Q: Near the end of the target chain, a strand carries a phenylalanine whose backbone pairs with the binder. What are these proteins?

A: The target is a glycosyl hydrolase family 28 protein from Paenibacillaceae, possibly just one domain, and its partner is a 75-residue minibinder. Every structure and outcome here is computed, and none is measured.

Q: Here is the target sequence: MIDPPHYSIFIGQSEQIVIDNFKSFSTRGWSDGIDIMSSSEIRIRDVFMRNSDDCIAIYGSRWDFYGDTRNISVHDSILWADVAHPLMIGTHGDHERNGDVIESIVFANIYILNHHEPQENYWGALAINAGDRNKVCNVLYENIRVERIEQGQLIDVRVVYNKDYNPEPGTSIRDITFRDISYSGRANPSRIYGYDEERAVENVTFVNLRINGELMDAPRPELIDINHFAKNILFVTEKNTVV

And here is the starting binder: SPKKRRIIVDMEDPDGDTAIVDITDIKGSDGPPIFMLEIDYKGRELYLWIPADKTEDEIRKIVRSNLRRLDRILQ

Predicted complex (target, then binder):
Amino acid sequence: MIDPPHYSIFIGQSEQIVIDNFKSFSTRGWSDGIDIMSSSEIRIRDVFMRNSDDCIAIYGSRWDFYGDTRNISVHDSILWADVAHPLMIGTHGDHERNGDVIESIVFANIYILNHHEPQENYWGALAINAGDRNKVCNVLYENIRVERIEQGQLIDVRVVYNKDYNPEPGTSIRDITFRDISYSGRANPSRIYGYDEERAVENVTFVNLRINGELMDAPRPELIDINHFAKNILFVTEKNTVV
Amino acid sequence: SPKKRRIIVDMEDPDGDTAIVDITDIKGSDGPPIFMLEIDYKGRELYLWIPADKTEDEIRKIVRSNLRRLDRILQ
């Protein structure tokens, strides 16, 4: 085993940052990758990370950093989460006031080699946990292959009130697109859950979601569980071909 | 067996696009009933889950909104 250096990157109240060709490997516990808080105009590409905590985490306000997060792209990268999430949006925000807006996020051309999380309320290889009054919108996941889930789920899109992390519930999630996502293997059912009638998940679109070799043309509770506070959930296959 | 009914939704766009929509009533286990909409639109088959408390006019509006959003996504 090679034991290369590990670097955690914390980006708070920053803008116009490029991370290119960054490689990080850690065998230490609680090793974060790149955490982004209250920042904008961030481009991350050609990254290879193996962490024992979130690989990429995008929040609103956290610690002494305050404000919205927007216009973040992560592409052409390889992520390995020994614990927690390869791609996480949302948990923390400005819960004492109006939360934050987290918007206009793109994850494209990503290989996720591993996801493992013992905490059921914190699962997800592709995760949005909108807490702390956050409003999450306009997120694109495109061309992502997940290779292995030890314990967890493929997709978690929830407005949450997790009392271990959140003094307040989230506000909303809307306009989320998953295009050309694939996974073959075992996993707990993915979740798309609003919190209540007002704090809902709306407008989630799956284009060519492939699970165990099958394109998903409709929700199946054993694979994707959707509660009644999640509205306008669309499944599309682009099978073809000329019409 | 759930009953299906079919409607045609005019997209009200300059090209005169339409969608063929089959509506199936699905009983939800822990919540209100759900309509599953099986939609044929521009040669694609797609599925849309909506609450079953919608009138036909409301369904037409929801379908238009979702298909317009889909067209933007697929550009």
């Amino acid at each position: 085993m090679i034991d290369p250096p590990h670097y955690s990157i914390f980006i708070g109240q920053s803008e116009q940052i490029v991370i290119d060709n960054f490689k990080s490997f850690s065998t230490r516990g609680w090793s974060d990758g790149i955490d982004i808080m209250s920042s904008s105009e961030i481009r991350i590409r050609d990254v290879f990370m193996r962490n024992s905590d979130d690989c990429i985490a995008i929040y609103g306000s956290r610690w002494d950093f305050y404000g919205d997060t927007r216009n973040i792209s992560v592409h052409d990268s390889i992520l390995w989460a020994d614990v927690a999430h390869p791609l996480m949006i949302g948990t923390h925000g400005d819960h004492e006031r109006n939360g934050d807006v987290i918007e206009s996020i793109v994850f494209a051309n990503i290989y996720i080699l591993n996801h493992h999380e013992p905490q059921e309320n914190y699962w997800g290889a592709l995760a949005i946990n909108a807490g702390d009054r956050n409003k999450v919108c306009n997120v694109l996941y495109e061309n992502i292959r997940v290779e292995r889930i030890e314990q967890g789920q493929l997709i978690d899109v929830r407005v949450v009130y997790n009392k271990d992390y959140n003094p307040e519930p989230g506000t909303s999630i809307r306009d989320i697109t998953f295009r050309d996502i694939s996974y073959s293997g075992r996993a707990n059912p993915s979740r798309i859950y609003g919190y209540d009638e007002e704090r809902a998940v709306e407008n989630v679109t799956f284009v060519n979601l492939r699970i165990n070799g099958e394109l998903m043309d409709a929700p199946r509770p054993e694979l994707i569980d959707i509660n009644h506070f999640a509205k306008n959930i669309l499944f599309v296959t682009e099978k073809n071909t000329v019409v | 067996s759930p009953k299906k009914r079919r409607i045609i939704v005019d997209m009200e766009d300059p090209d005169g696009d339409t969608a063929i929509v089959d509506i199936t009533d699905i009983k939800g286990s822990d919540g209100p009933p759900i309509f599953m909409l099986e939609i044929d639109y521009k040669g694609r088959e797609l599925y849309l889950w909506i609450p079953a408390d919608k009138t036909e006019d409301e369904i037409r509006k929801i379908v238009r909104s979702n298909l317009r959003r889909l067209d933007r996504i697929l550009q």

How do they meet?

A: The binder's fourth strand runs along target residues Asn232 to Val236, including that phenylalanine, Phe235. Its helix lies over Thr177, Arg179, Thr205 and Val207. Positions up to 75 here are the binder's, and higher ones are the target's. Each mutant is built on the running best and compared with it.

Q: On that strand, Leu46 touches Val236, while Tyr47 touches Asp217 and Ala218 and pairs with Phe235. After Leu46Ala and Tyr47Asn, how well does this binder bind?

A: Probably about as well as before, so the start stays. Ala46 touches Leu234, and Asn47 keeps the pairing and hydrogen-bonds to the Asp217 backbone. New contacts may offset lost bulk.

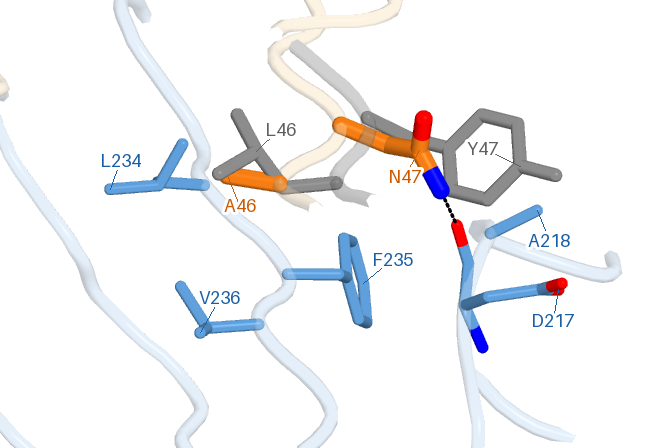
Leu46Ala and Tyr47Asn near Asp217, Leu234 and Phe235, with old side chains gray, new ones orange and target residues blue. Dashes in these pictures mark polar contacts in a single prediction; the description keeps to bonds found in a majority of the models.

Q: In the helix, Ile73 meets Thr177, Thr205 and Arg179, and Leu74 touches Val207. Could Ile73Glu and Leu74Arg, together with Tyr47Arg, weaken the interaction?

A: Yes, they likely weaken it greatly. The mutant has no reliable predicted placement. Swapping these largely nonpolar contacts for charges may be too costly, though no single mutation can be blamed.

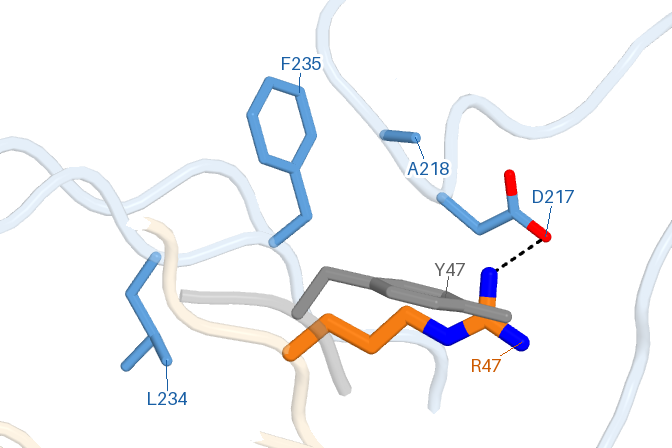
Tyr47Arg with target Asp217, Ala218, Leu234 and Phe235.

Q: Trp49, on the pairing strand, touches Pro219 and Ile226 and bonds to the Ile233 backbone. True or false: Trp49Phe would outperform the running best.

A: False, the two are predicted to tie, so it is set aside. Phe49 rests against Ala218, Pro219 and Phe235 and adds a backbone bond to Asn232. Either ring seems to serve.

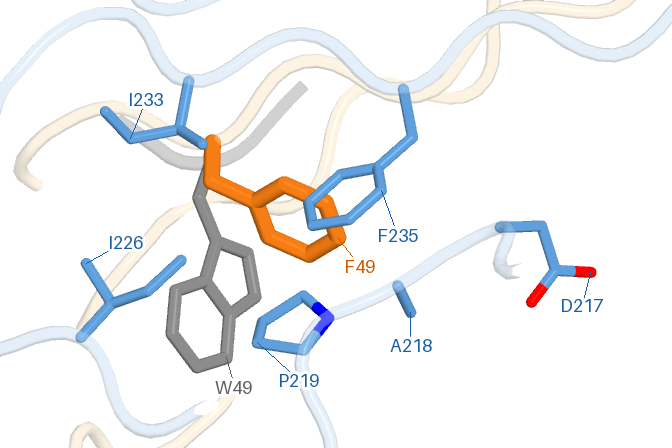
Trp49Phe with target Ala218, Pro219, Ile226 and Phe235.

Q: Helix residue Asn66 only grazes Asn203, Asn232 and Leu234. Predict the consequence of combining Asn66Arg with Trp49Phe.

A: Probably much stronger engagement, and this becomes the running best. Arg66 lies against Asn203 and Leu234 and hydrogen-bonds to Thr205 and the backbones of Val204 and Asn232. Since Trp49Phe alone ties, arginine is the likely source, probably because it reaches surface that asparagine cannot.

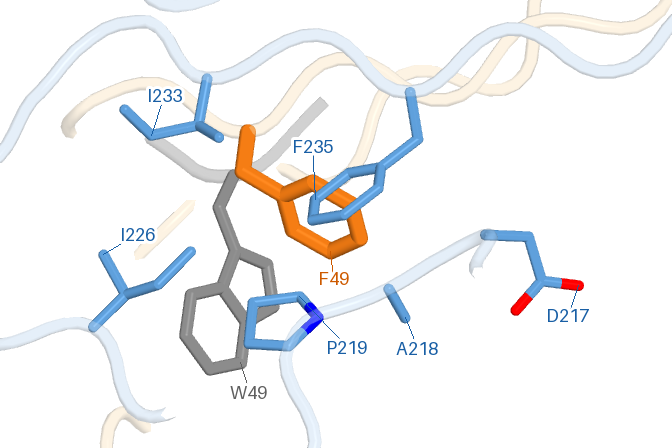
Trp49Phe, shown with target Pro219, Ile233 and Phe235.

Q: Leu46 now touches Leu234 and Val236. I'm tempted to drop Leu46Ala from the panel. Would that mean missing a better binder?

A: Yes, it is predicted to bind better, and it carries forward. Ala46 makes little contact, while the binder's Arg44 gains Val236. A small residue may let its neighbours settle, but the earlier tie alongside Tyr47Asn suggests that context matters.

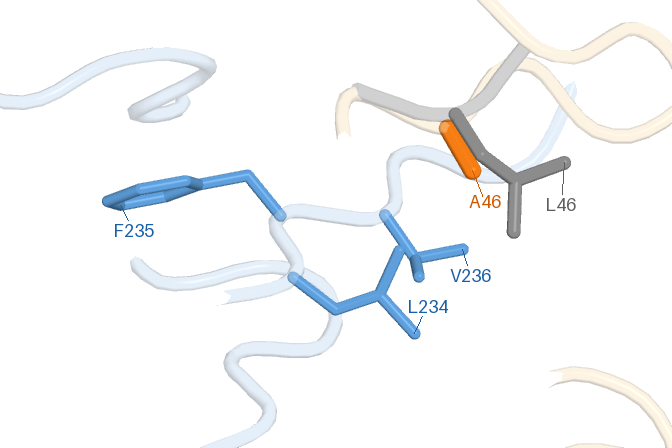
Leu46Ala with target Leu234, Phe235 and Val236.

Q: Ala19, on the second strand, has no lasting target contact. Tyr47 touches Asp217 and pairs with Phe235. After Ala19Val and Tyr47Asn, how well does it bind?

A: Probably better than before, and both are kept. Asn47 again bonds to the Asp217 backbone, and the binder's Gly43 gains a backbone bond to Lys239. Val19 stays off the target but might steady its own strand, so the credit cannot be divided.

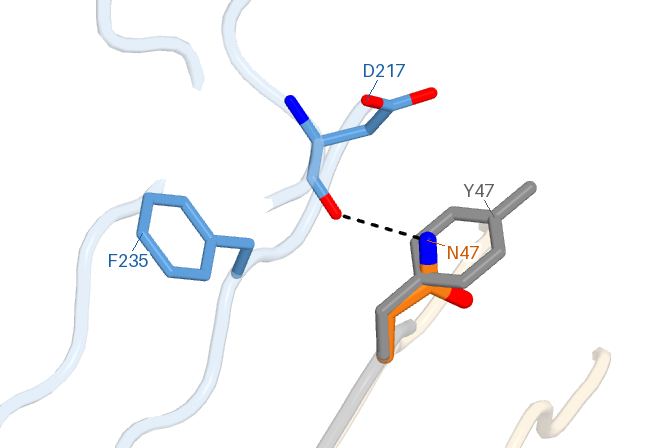
Tyr47Asn with target Asp217 and Phe235.

Q: Ala46 only brushes the target, while Arg66 bonds to Val204, Thr205 and Asn232. Could Ala46Val with Arg66Asn weaken the interaction?

A: Yes, the pair likely weakens it. Val46 touches Val236, but Asn66 retains only Leu234. Lost reach at 66 is a plausible cause, though added bulk at 46 may contribute.

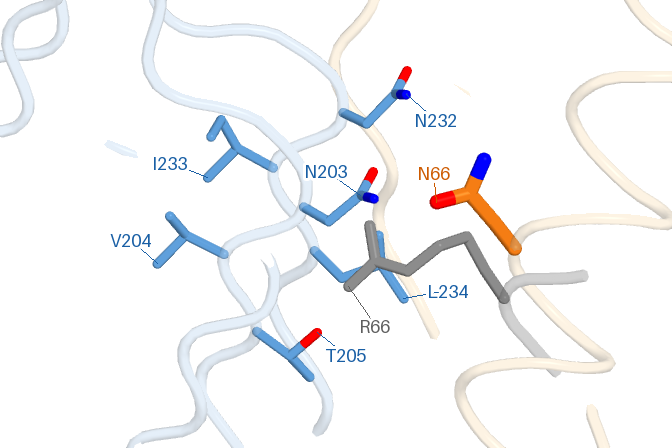
Arg66Asn with target Asn203, Val204, Thr205, Asn232 and Leu234.

Q: Loop residue Gly43 pairs with Lys239. On the strand, Arg44 forms a salt bridge with Glu238, and Glu45 pairs with Thr237 near the like-charged Asp217. True or false: Gly43Asn, Arg44Lys and Glu45Ser together would outperform the running best.

A: False, a tie is expected, and none is kept. The salt bridge and the repulsion both vanish, while the backbone bonds remain. The charge effects may cancel, or simply matter little.

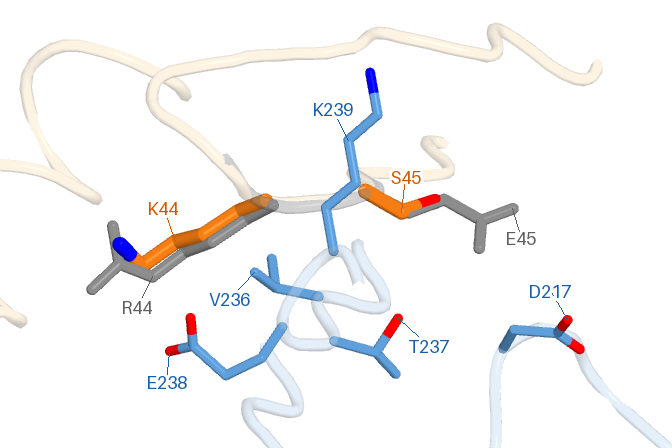
Arg44Lys and Glu45Ser with target Asp217, Thr237, Glu238 and Lys239.

Q: Leu74, at the helix end, now touches Arg179. Predict the consequence of Leu74Met.

A: Probably no change in engagement, so leucine stays. Met74 reaches Val207 and Glu238 as well as Arg179, but one flexible, nonpolar side chain seems as good as the other.

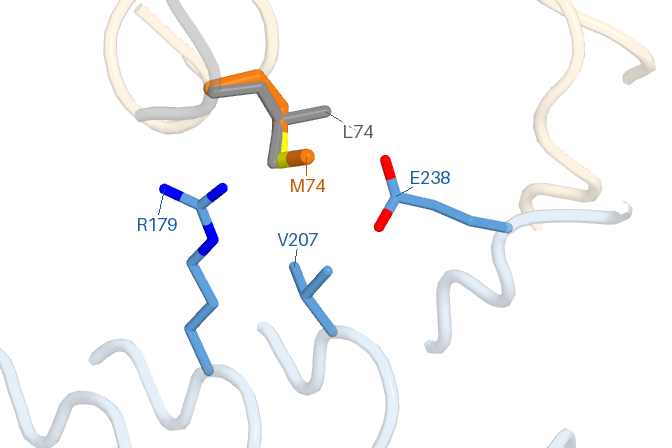
Leu74Met with target Arg179, Val207 and Glu238.

Q: Phe49 sits against Ala218, Pro219 and Phe235, and Arg66 still bridges Thr205 and Asn232. Would dropping the mutant with Phe49Tyr and Arg66Pro mean missing a better binder?

A: No, drop it; predicted binding declines sharply. Tyr49 keeps the ring contacts and adds a bond to the Asp217 backbone, but Pro66 merely skims Leu234. Proline is the likelier culprit, since it lacks reach and tends to disrupt helices, though it is not tested alone.

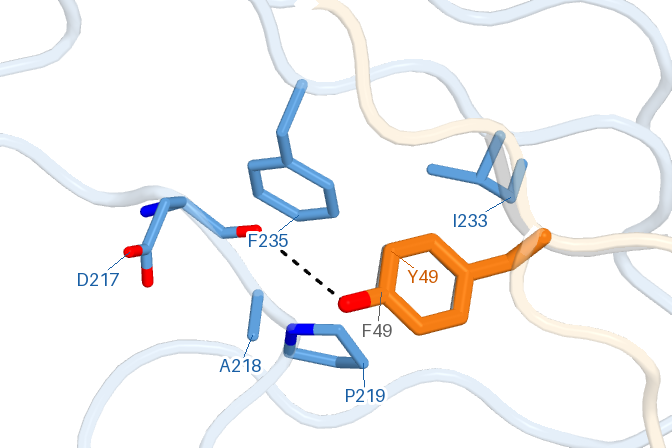
Phe49Tyr with target Asp217, Ala218, Pro219 and Phe235.

Q: Asp40, on the third strand, forms a salt bridge with Lys239, and Leu48, on the fourth, touches Asn232 and Leu234. After Asp40Asn and Leu48Val, how well does it bind?

A: Probably less well than before. Asn40 loses Lys239, as does the Gly43 backbone, and the shorter Val48 hardly reaches the target. Either the lost charge pair or the looser fit could be responsible.

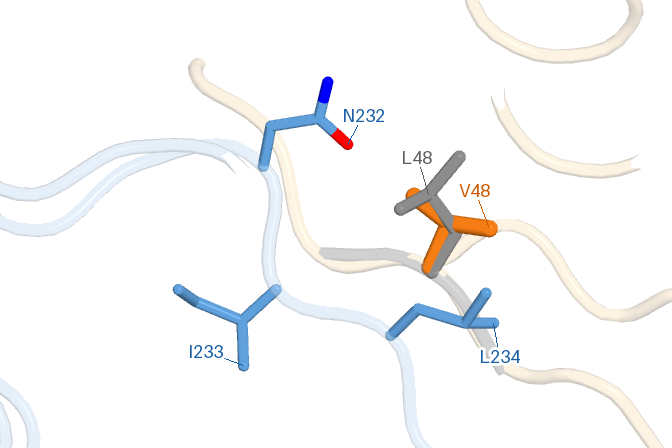
Leu48Val with target Asn232, Ile233 and Leu234.

Q: Gly43 bonds to Lys239, and Leu74 touches Arg179. Could Gly43Ala with Leu74Tyr weaken the interaction?

A: Yes, that likely weakens it. Ala43 keeps the backbone bond, and Tyr74 touches Arg179 and hydrogen-bonds to Glu238. The binder's Glu45 loses contact with Lys239, but so it does in the Leu74Met tie, so the contacts leave this decline unexplained.

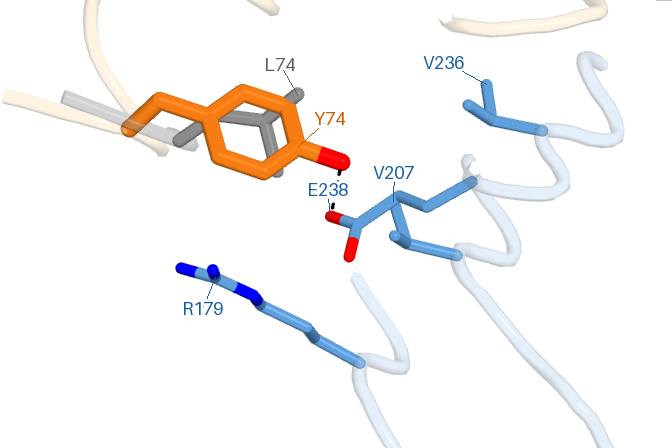
Leu74Tyr with target Arg179, Val207, Val236 and Glu238.

Q: Ser1 has no stable target contact, Pro32 on the third strand touches His228, and Arg69 in the helix touches Asp175. True or false: Ser1Gly, Pro32Ala and Arg69Asn together would outperform the running best.

A: True, by prediction, and all three carry forward. Gly1 remains free, Ala32 keeps His228, and Asn69 just grazes Thr205. In a binder loop, Ser29 gains Pro221 and Asp225, and Asp30 bonds to the His228 backbone. Removing proline may let that loop settle, but no mutation is isolated.

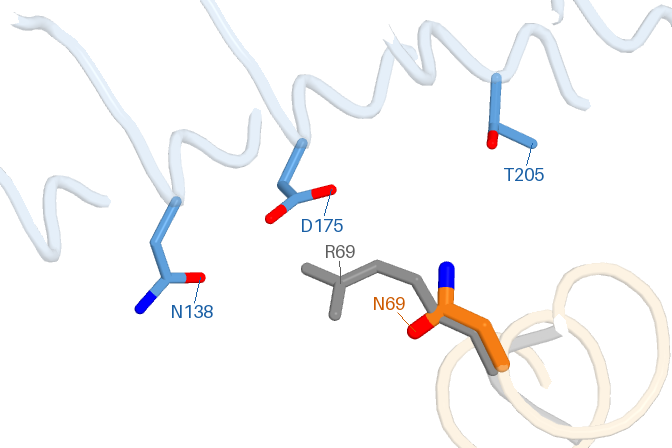
Arg69Asn with target Asn138, Asp175 and Thr205.

Q: Gly43 still pairs with Lys239, while Leu74 now only brushes Arg179 and Val207. Predict the consequence of Gly43Glu with Leu74Asp.

A: Probably weaker engagement. Glu43 keeps the backbone bond. Asp74 forms a salt bridge with Arg179 but sits near the like-charged Glu238, and the binder's Ile73 loses Arg179 and Thr205. The new charge pair may not repay those costs, and replacing glycine may also count.

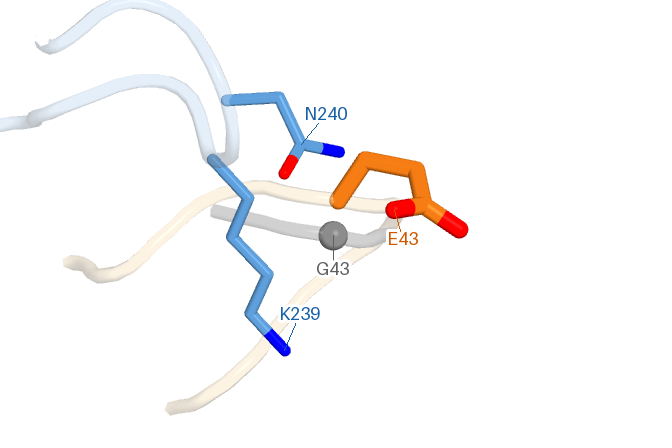
Gly43Glu with target Lys239 and Asn240.

Q: Loop residue Asp30 touches Asn227 and bonds to His228, and Phe49 covers Ala218, Pro219 and Phe235. If I skip Asp30Thr with Phe49Leu, do I miss a better binder?

A: No, binding is expected to decline. Thr30 still bonds to His228 but loses its backbone and Asn227, while Leu49 loses Ala218. Both patches thin out, and either could explain the result.

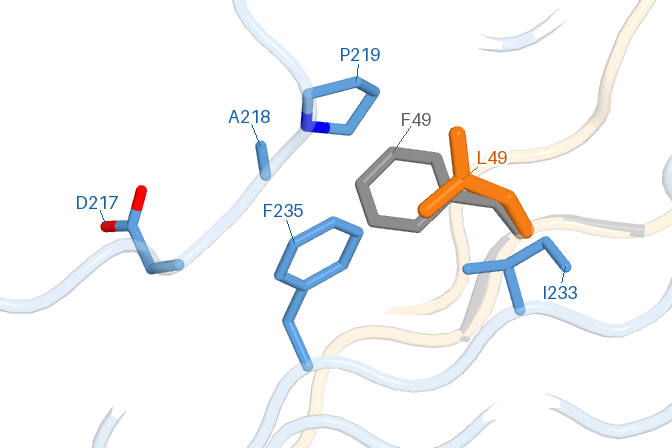
Phe49Leu with target Ala218, Pro219, Ile233 and Phe235.

Q: Arg44 meets Val236 and Glu238, Glu45 lies near Asp217, and Arg66 bonds to Thr205 and Asn232. After Arg44Glu, Glu45Lys and Arg66Met, how well does it bind?

A: Probably about as well as before, so the running best stands. Glu44 faces the like-charged Glu238 but bonds to the Lys239 backbone, and Lys45 removes the repulsion with Asp217. Met66 lies against Asn203, Asn232 and Leu234 without hydrogen bonds. Length may matter more than charge at 66, although the other mutations could mask a loss.

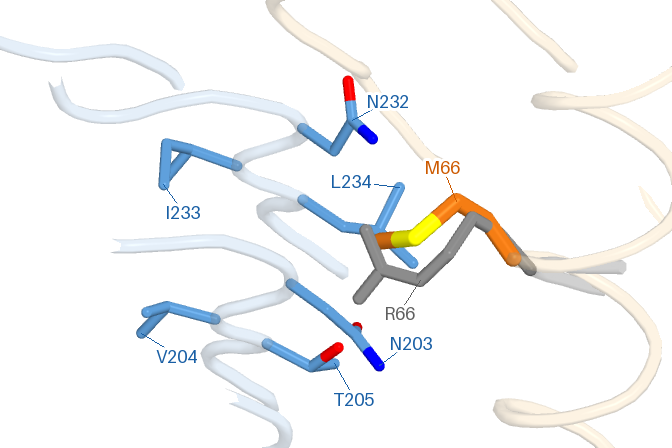
Arg66Met with target Asn203, Thr205, Asn232 and Leu234.

Q: Ser29 touches Pro221 and hydrogen-bonds to Asp225, and Gly43 pairs with Lys239. Could Ser29Val with Gly43Tyr weaken the interaction?

A: Yes, they likely weaken it. Val29 has no hydroxyl to offer Asp225 and makes only glancing contacts, while Tyr43 keeps the backbone bond. The lost hydrogen bond is a plausible cause, though bulk at 43 could share the blame.

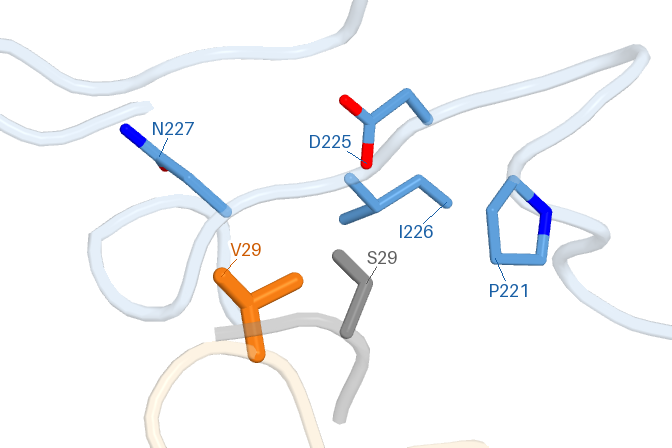
Ser29Val with target Pro221, Asp225, Ile226 and Asn227.

Q: Leu48 touches Asn232 and Leu234, and Leu70 in the helix touches Val236. True or false: Leu48Phe with Leu70Ser would outperform the running best.

A: False, it is predicted to underperform by a wide margin. Phe48 keeps its contacts and adds Ile233, but Ser70 loses the target, and the Arg44 salt bridge to Glu238 disappears. Serine may leave a nonpolar patch uncovered, or the larger ring may crowd the interface.

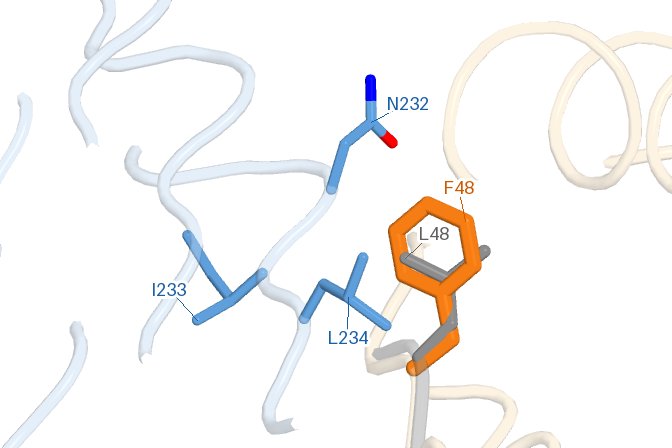
Leu48Phe with target Asn232, Ile233 and Leu234.

Q: Which design is best overall?

A: The one carrying Ser1Gly, Ala19Val, Pro32Ala, Leu46Ala, Tyr47Asn, Trp49Phe, Asn66Arg and Arg69Asn. It is predicted to bind far better than the start, with a confidently modelled interface.

Its sequence is: GPKKRRIIVDMEDPDGDTVIVDITDIKGSDGAPIFMLEIDYKGREANLFIPADKTEDEIRKIVRSRLRNLDRILQ

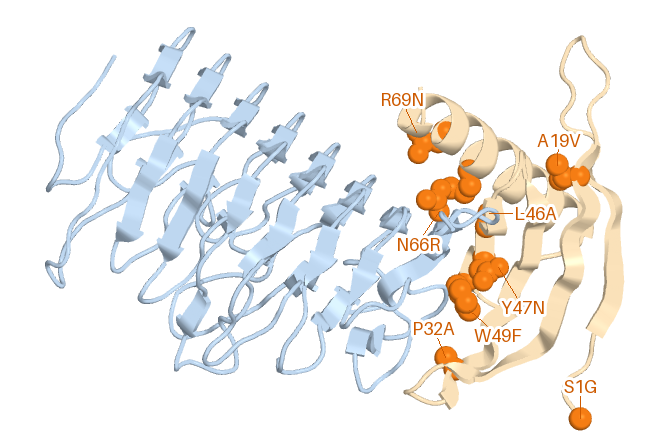
The whole final complex, with the target pale blue, the binder pale orange and side chains that differ from the start as orange spheres.

Q: What does this target want from a binder?

A: The predictions favor backbone pairing along the target's Asn232 to Lys239, through binder positions 43, 45, 47 and 49. On that strand they favor a small residue at 46, leucine at 48 and an aromatic ring at 49 against Pro219, with asparagine suiting 47. From the helix they favor a long side chain at 66, with arginine best supported, and nonpolar residues at 70, 73 and 74. Around the edges, the favored design has Ser29 meeting Asp225, Asp30 meeting His228 and Asp40 meeting Lys239, while the charges at 44 and 45 appear negotiable.

The predictions disfavor asparagine or proline at 66, resizing 48, serine at 70 and charges at 73 or 74. Most replacements of Gly43 also appear in mutants predicted to be weaker. These warnings rest largely on combined mutations, so each one is tentative.